The target is a ubiquitin-like domain-containing protein from Emiliania huxleyi, and the starting design is a nanobody. Residues are numbered sequentially along each chain, without an antibody numbering scheme.

Target sequence: MADEAKPEVNKINVRVKNQGGEEIHFALKSTTKLSKMMQAYADRQGQPVDSFRFVFDGERLNPDHTVDDAGLEDQDSIDAFQEQVGGHADKERAAPSFGK

Starting nanobody: QVQLQESGGGLVQPGGSLTLSCAASGYTFSKHAMGWFRQAPGKENEGVAAISPSGGKTTYADSVKGRFTISRDNAKDTVYLRMNSLKPEDTAIYYCASDLENNDDDPIWVYWGQGTQVTVSS

The nanobody's CDR3 loop lies along the target strand that carries F26 and A27 and reaches the helix that carries K36, A40 and R44. CDR2 meets the target's N-terminal loop, while framework residues F37, N45 and W112 touch its strands.

All structures and binding effects here come from computation, and none has been tested by experiment. Each mutant is built from, and compared with, the best design so far, called the incumbent.

## Mutant 1: Serine at 100

In CDR3, L100 rests against A40 of the target's helix. What does L100->S do?

Prediction: The mutant is expected to be a stronger binder and becomes the incumbent. Serine only grazes A40, so the contacts do not explain the gain. A small polar residue may simply suit the loop better.

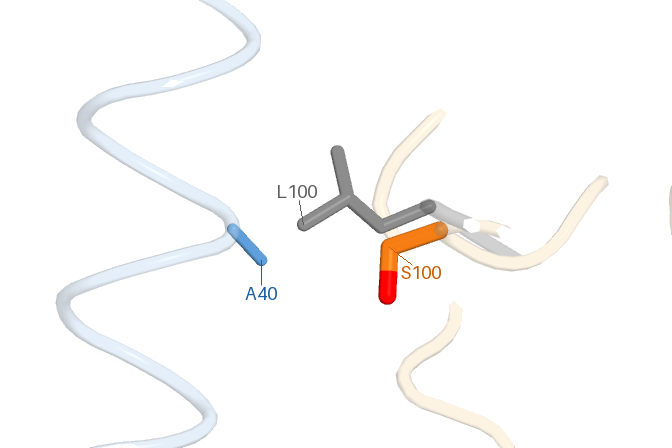
L100->S near target A40, with the old binder overlaid on the new pose; old side chains are gray, new ones orange and target residues blue. Each close-up shows one of several predicted models, with close polar atoms joined by dashes; the text follows the consensus of the predictions, so the two can differ.

## Mutant 2: Positions 55 and 104

G55 in CDR2 brushes target E4, and D104 in CDR3 forms a salt bridge with target K36. What follows from G55->P with D104->L?

Prediction: A weaker binder is expected. Leucine gives up the salt bridge and only skims target A5, K6 and P7. Proline makes no lasting contact, and binder S52 and S54 lose their hydrogen bonds to E4. Either replacement could be responsible.

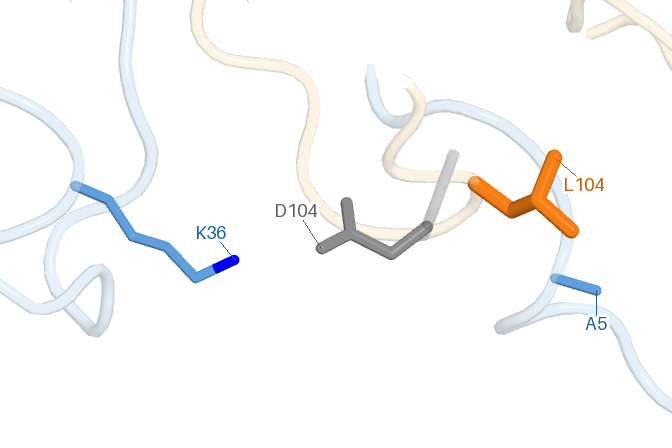
D104->L with target A5 and K36.

## Mutant 3: Positions 50 and 53

In CDR2, A50 sits against target P7 and P53 against target E4. How do A50->V and P53->Y fare together?

Prediction: This pair is expected to make a weaker binder. Valine makes only glancing contact with target E8 and V9, tyrosine finds no stable partner, and binder P107 no longer leans on P7. Extra bulk at either position may displace the target's N-terminal loop.

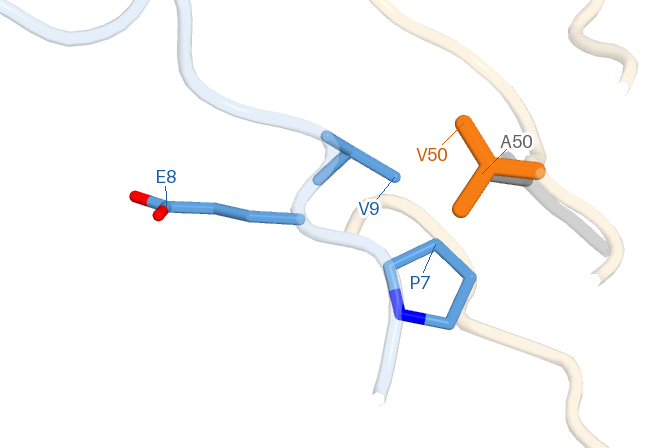
A50->V with target P7, E8 and V9.

## Mutant 4: Positions 53 and 106

Binder P53 touches target E4. D106 in CDR3 forms salt bridges with target K11 and K36, hydrogen-bonds to T32 and lies against K29. What happens with P53->H and D106->R?

Prediction: The mutant is expected to be a far weaker binder, and it cannot be placed reliably on the target. A positive arginine among lysines is a plausible cause, though the histidine may contribute.

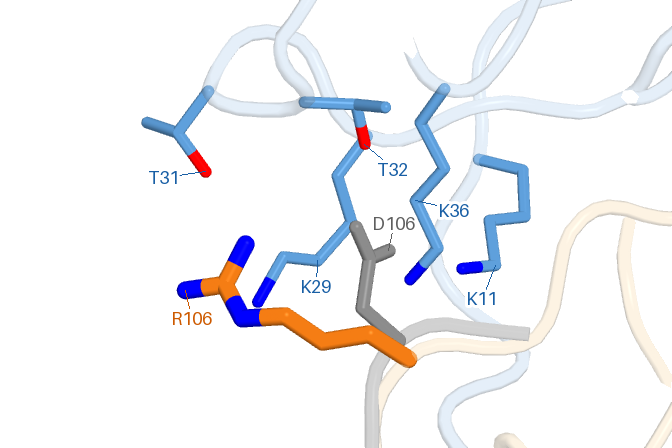
D106->R overlaid on the earlier pose, with target K11, K29, T31, T32 and K36.

## Mutant 5: Threonine at 52

S52 in CDR2 touches target E4 and hydrogen-bonds to it. What is the effect of S52->T?

Prediction: It is expected to give a weaker binder. Threonine retains a hydroxyl but loses the bond to E4 and contacts target P7 instead. New framework contacts with target P96 and F98 do not compensate. The added methyl probably disturbs the hydrogen-bond geometry.

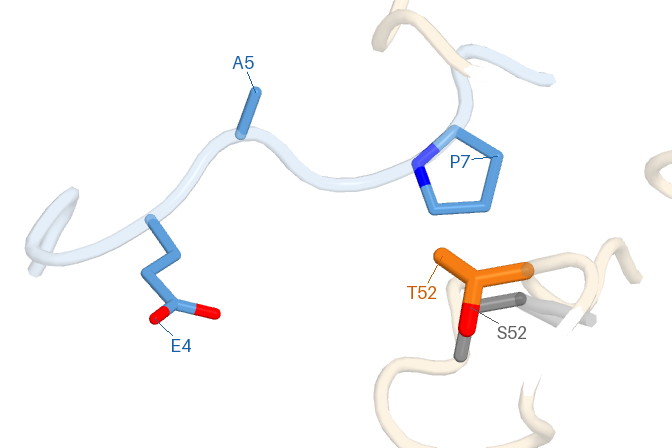
S52->T with target E4, A5 and P7.

## Mutant 6: Positions 33 and 107

A33 in CDR1 grazes target P7. P107 in CDR3 rests on that same proline, and its backbone hydrogen-bonds to target K11. What comes of A33->G with P107->V?

Prediction: The expected result is a weaker binder. Valine keeps the backbone bond, but neither new residue holds P7, and binder D106 loses its salt bridge to K11. Proline's rigidity may help position that aspartate, although the two replacements cannot be separated.

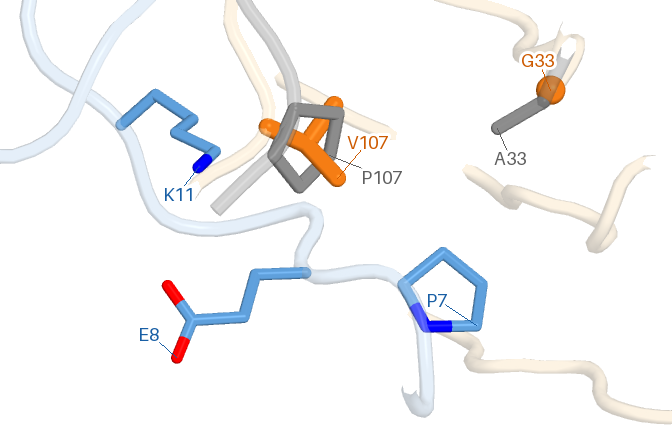
P107->V and A33->G with target P7, E8 and K11.

## Mutant 7: Alanine at 56

G56 in CDR2 lightly touches target E4. Does G56->A matter?

Prediction: Binding is expected to stay about the same, and the incumbent remains. Alanine just brushes target M1 and E4, suggesting room for a methyl but little for it to grip.

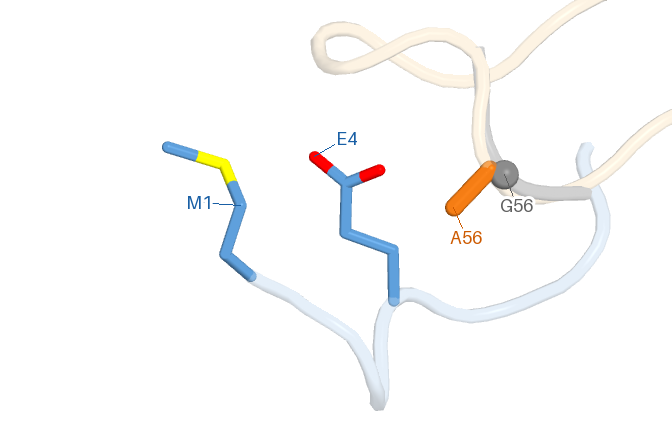
G56->A with target M1 and E4.

## Mutant 8: Valine at 105

D105 in CDR3 has only faint contact with the target's loop from A5 to E8. What does D105->V do?

Prediction: A far weaker binder is expected, with no trustworthy model of the complex. Such light contacts do not account for so large a loss. Aspartate may support the shape of CDR3 or complement nearby target lysines, jobs for which a branched, nonpolar valine is poorly suited.

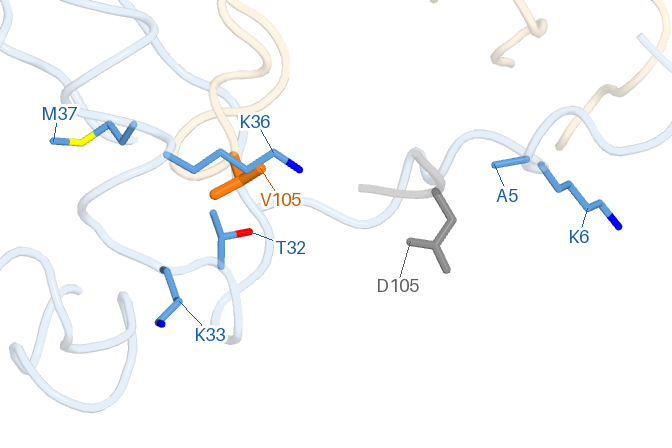
D105->V overlaid on the earlier pose, with target A5, K6, T32, K33, K36 and M37.

## Mutant 9: Leucine at 106

Binder D106 bridges target K11 and K36 and hydrogen-bonds to T32. How does D106->L fare by itself?

Prediction: The mutant is expected to be a far weaker binder and has no dependable bound position. Leucine is broadly similar in shape to aspartate, but its side chain offers neither charge nor hydrogen bonds. This lone replacement points to the carboxylate as an anchor.

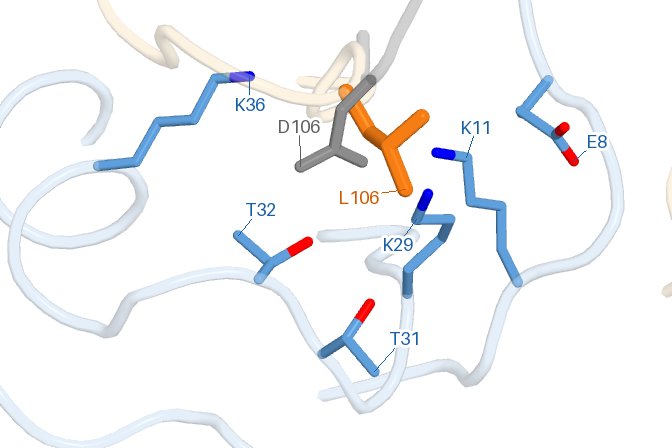
D106->L overlaid on the earlier pose, with target E8, K11, K29, T31, T32 and K36.

## Mutant 10: Positions 58 and 106

T58 in CDR2 skims target K6, while binder D106 pairs with target K11 and K36. What about T58->E with D106->W?

Prediction: Together they are expected to make a far weaker binder, whose placement is unresolved. Putting a bulky, uncharged ring in the aspartate's place could be enough to explain this, so the glutamate's own effect is unknown.

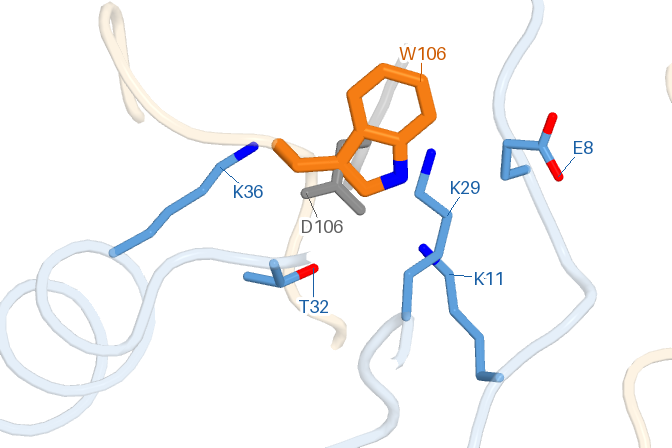
D106->W overlaid on the earlier pose, with target E8, K11, K29, T32 and K36.

## Mutant 11: Positions 106 and 110

Along from D106 and its target lysines, binder V110 lies against target F26 and hydrogen-bonds through its backbone to R44. What do D106->Q and V110->Q do?

Prediction: This mutant is also expected to be a far weaker binder, and no convincing complex emerges. Glutamine can hydrogen-bond but cannot form salt bridges, which fits a need for negative charge at 106. The replacement at 110 may add to the loss.

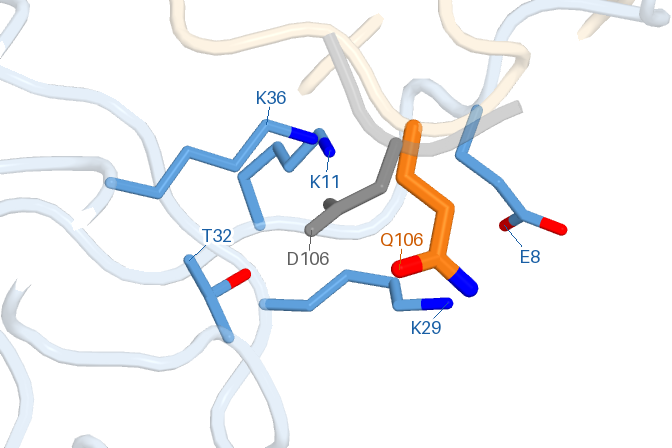
D106->Q overlaid on the earlier pose, with target E8, K11, K29, T32 and K36.

## Mutant 12: Phenylalanine at 109

W109 in CDR3 lies against target K11 and A27, pairs backbone to backbone with A27, and hydrogen-bonds to the backbone of E8. What is the effect of W109->F?

Prediction: A stronger binder is expected, and it becomes the incumbent, with S100 retained. Phenylalanine loses the bond to E8 but keeps the other contacts, while binder A50 and T59 gain contact with target V9. The smaller ring may let the target's loop settle closer to CDR2.

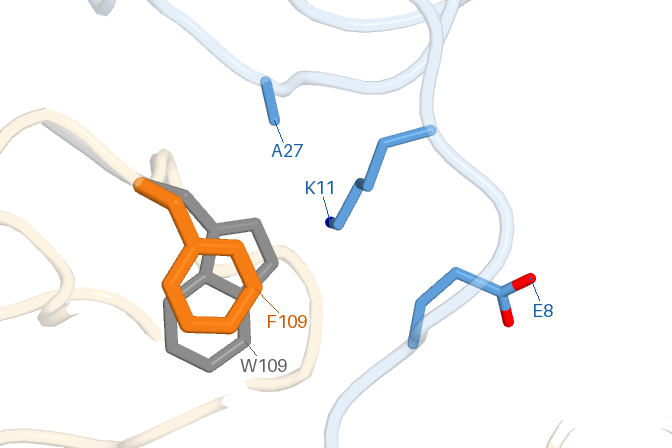
W109->F with target E8, K11 and A27.

## Mutant 13: Leucine at 108

I108 in CDR3 nestles among target F26, L28, T32 and K36, between strand and helix. What changes with I108->L?

Prediction: The mutant is expected to be a comparable binder and is not kept. Leucine trades T32 for target M37. Binder V110 gains contact with R44, while F109 loses its packing against A27. This largely hydrophobic site seems to accept either isomer.

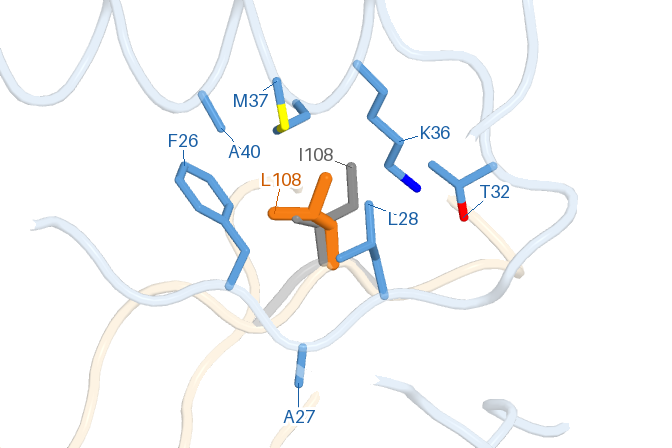
I108->L with target F26, A27, L28, T32, K36, M37 and A40.

## Mutant 14: Glutamate at 109

Binder F109 covers target K11 and A27 and pairs with A27's backbone. How does F109->E fare?

Prediction: It is expected to produce a far weaker binder, with no credible docked arrangement. Although glutamate could in principle pair with K11, the position probably needs a nonpolar surface, which both aromatic residues supply.

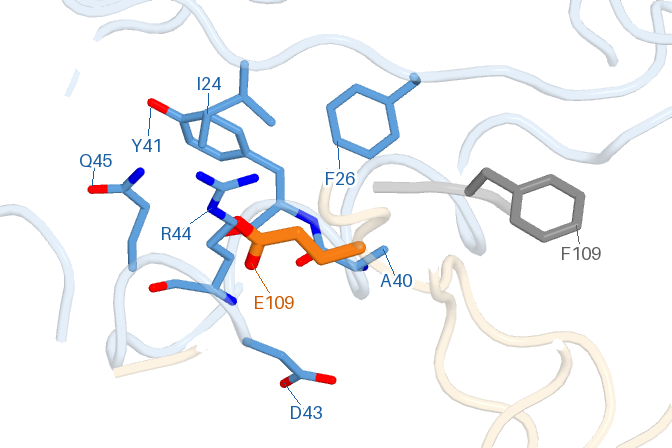
F109->E overlaid on the earlier pose, with target I24, F26, A40, Y41, D43, R44 and Q45.

## Mutant 15: Threonine at 110

Binder V110 touches target F26, and its backbone bonds to R44. What does V110->T do?

Prediction: Little change in binding is expected, so valine stays. Threonine preserves both contacts and adds a side-chain hydrogen bond to R44. That bond may only repay the cost of taking a hydroxyl out of water.

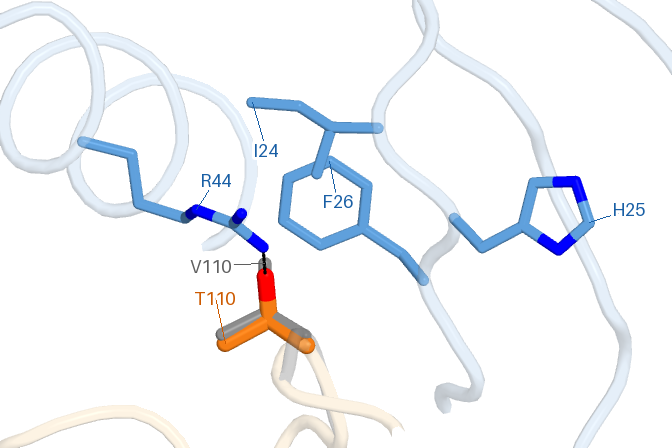
V110->T with target I24, H25, F26 and R44.

## Mutant 16: Valine at 59

T59 in CDR2 hydrogen-bonds to the backbone of target P7 and rests against V9. What follows from T59->V?

Prediction: The mutant is expected to be a weaker binder. Valine touches target P7 and E8 but lacks the hydroxyl for that bond. Binder A50 also loses V9, and K57 loses E4 and A5, suggesting that the bond holds the target's loop in register.

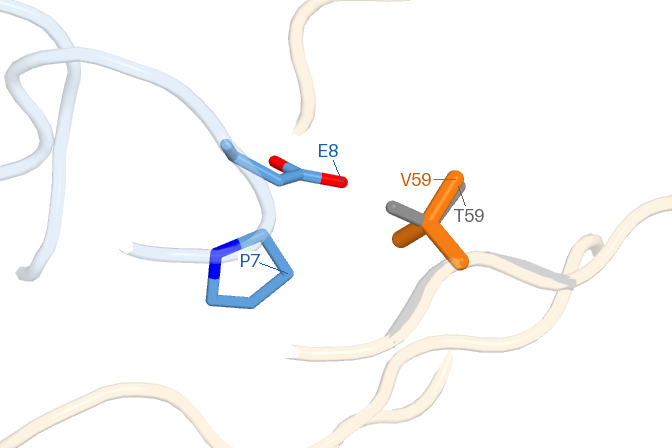
T59->V with target P7 and E8, the old binder overlaid on the new pose.

## Mutant 17: Phenylalanine at 59

The incumbent's T59 still bonds to target P7 and touches V9. What happens with T59->F?

Prediction: Here too a weaker binder is expected. The ring spreads along the target from K6 to V9, but the hydrogen bond is gone, and binder A50 and K57 again lose contacts. Broader nonpolar coverage apparently cannot stand in for the hydroxyl.

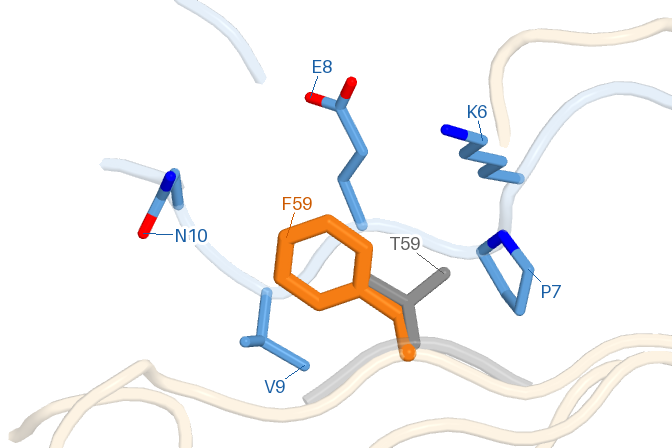
T59->F with target K6, P7, E8, V9 and N10.

## Mutant 18: Positions 101 and 110

In CDR3, E101 has no consistent target partner, while V110 meets target F26 and R44. What comes of E101->G with V110->M?

Prediction: The pair is expected to give a stronger binder, and both replacements enter the incumbent. Methionine keeps the backbone bond to R44 and lies against target F26, A40 and R44, though binder I108 loses contact with T32. The longer side chain may fill the space between strand and helix better. Glycine remains clear of the target but could ease the loop's turn, so neither replacement can take sole credit.

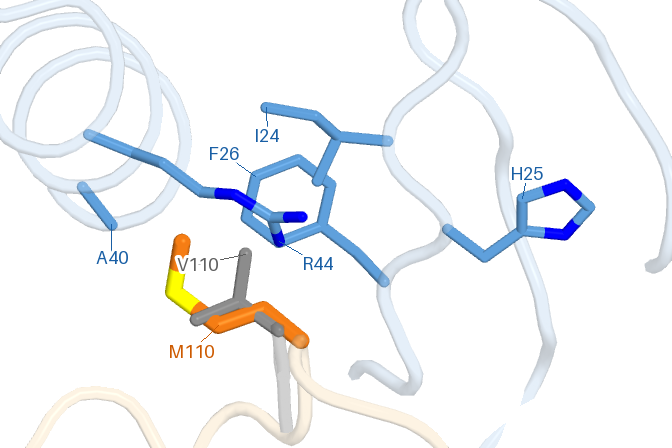
V110->M with target I24, H25, F26, A40 and R44.

## Mutant 19: Phenylalanine at 111

Y111 in CDR3 leans on target R44. Does Y111->F make a difference?

Prediction: An about equally strong binder is expected, and tyrosine stays. Phenylalanine makes the same contact with R44, so the hydroxyl appears to contribute little.

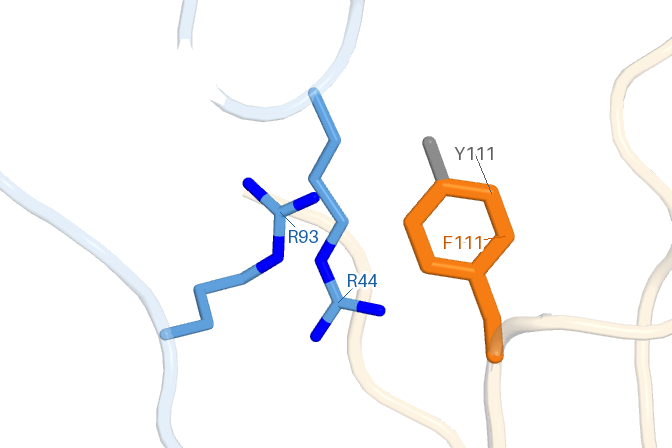
Y111->F with target R44 and R93, the old binder overlaid on the new pose.

## What this target wants

The best design is mutant 18, which carries L100->S, E101->G, W109->F and V110->M. It is expected to be a far stronger binder than the start, and its interface is modeled with confidence.

Final nanobody: QVQLQESGGGLVQPGGSLTLSCAASGYTFSKHAMGWFRQAPGKENEGVAAISPSGGKTTYADSVKGRFTISRDNAKDTVYLRMNSLKPEDTAIYYCASDSGNNDDDPIFMYWGQGTQVTVSS

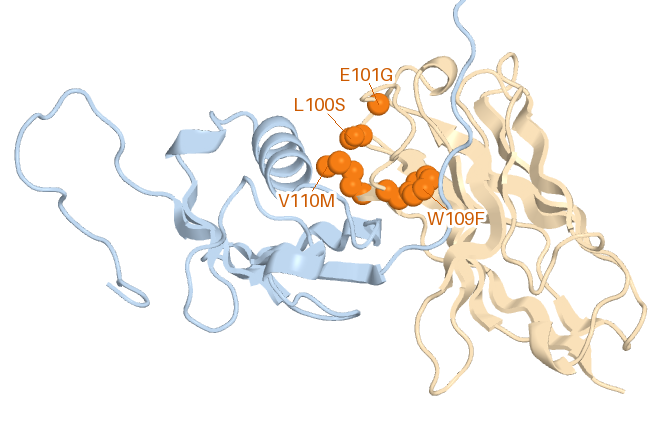
The whole final complex, with the target pale blue, the binder pale orange and side chains that differ from the start as orange spheres.

The predictions favor an acidic stretch in CDR3 followed by a hydrophobic one. Binder D106 anchors target K11 and K36, D104 also pairs with K36, and D105 matters more than its light contacts suggest. After P107, they favor isoleucine or leucine at 108, phenylalanine over tryptophan at 109, and either tyrosine or phenylalanine at 111 against target R44. Methionine at 110 is favored in combination with glycine at 101, and serine is preferred to leucine at 100.

In CDR2, the predictions favor small side chains with well-placed hydroxyls: S52 for target E4 and T59 for the backbone of target P7. They argue against removing the charge at 105 or 106, putting glutamate at 109, adding bulk at 52, or exchanging the hydroxyl at 59 for nonpolar contact.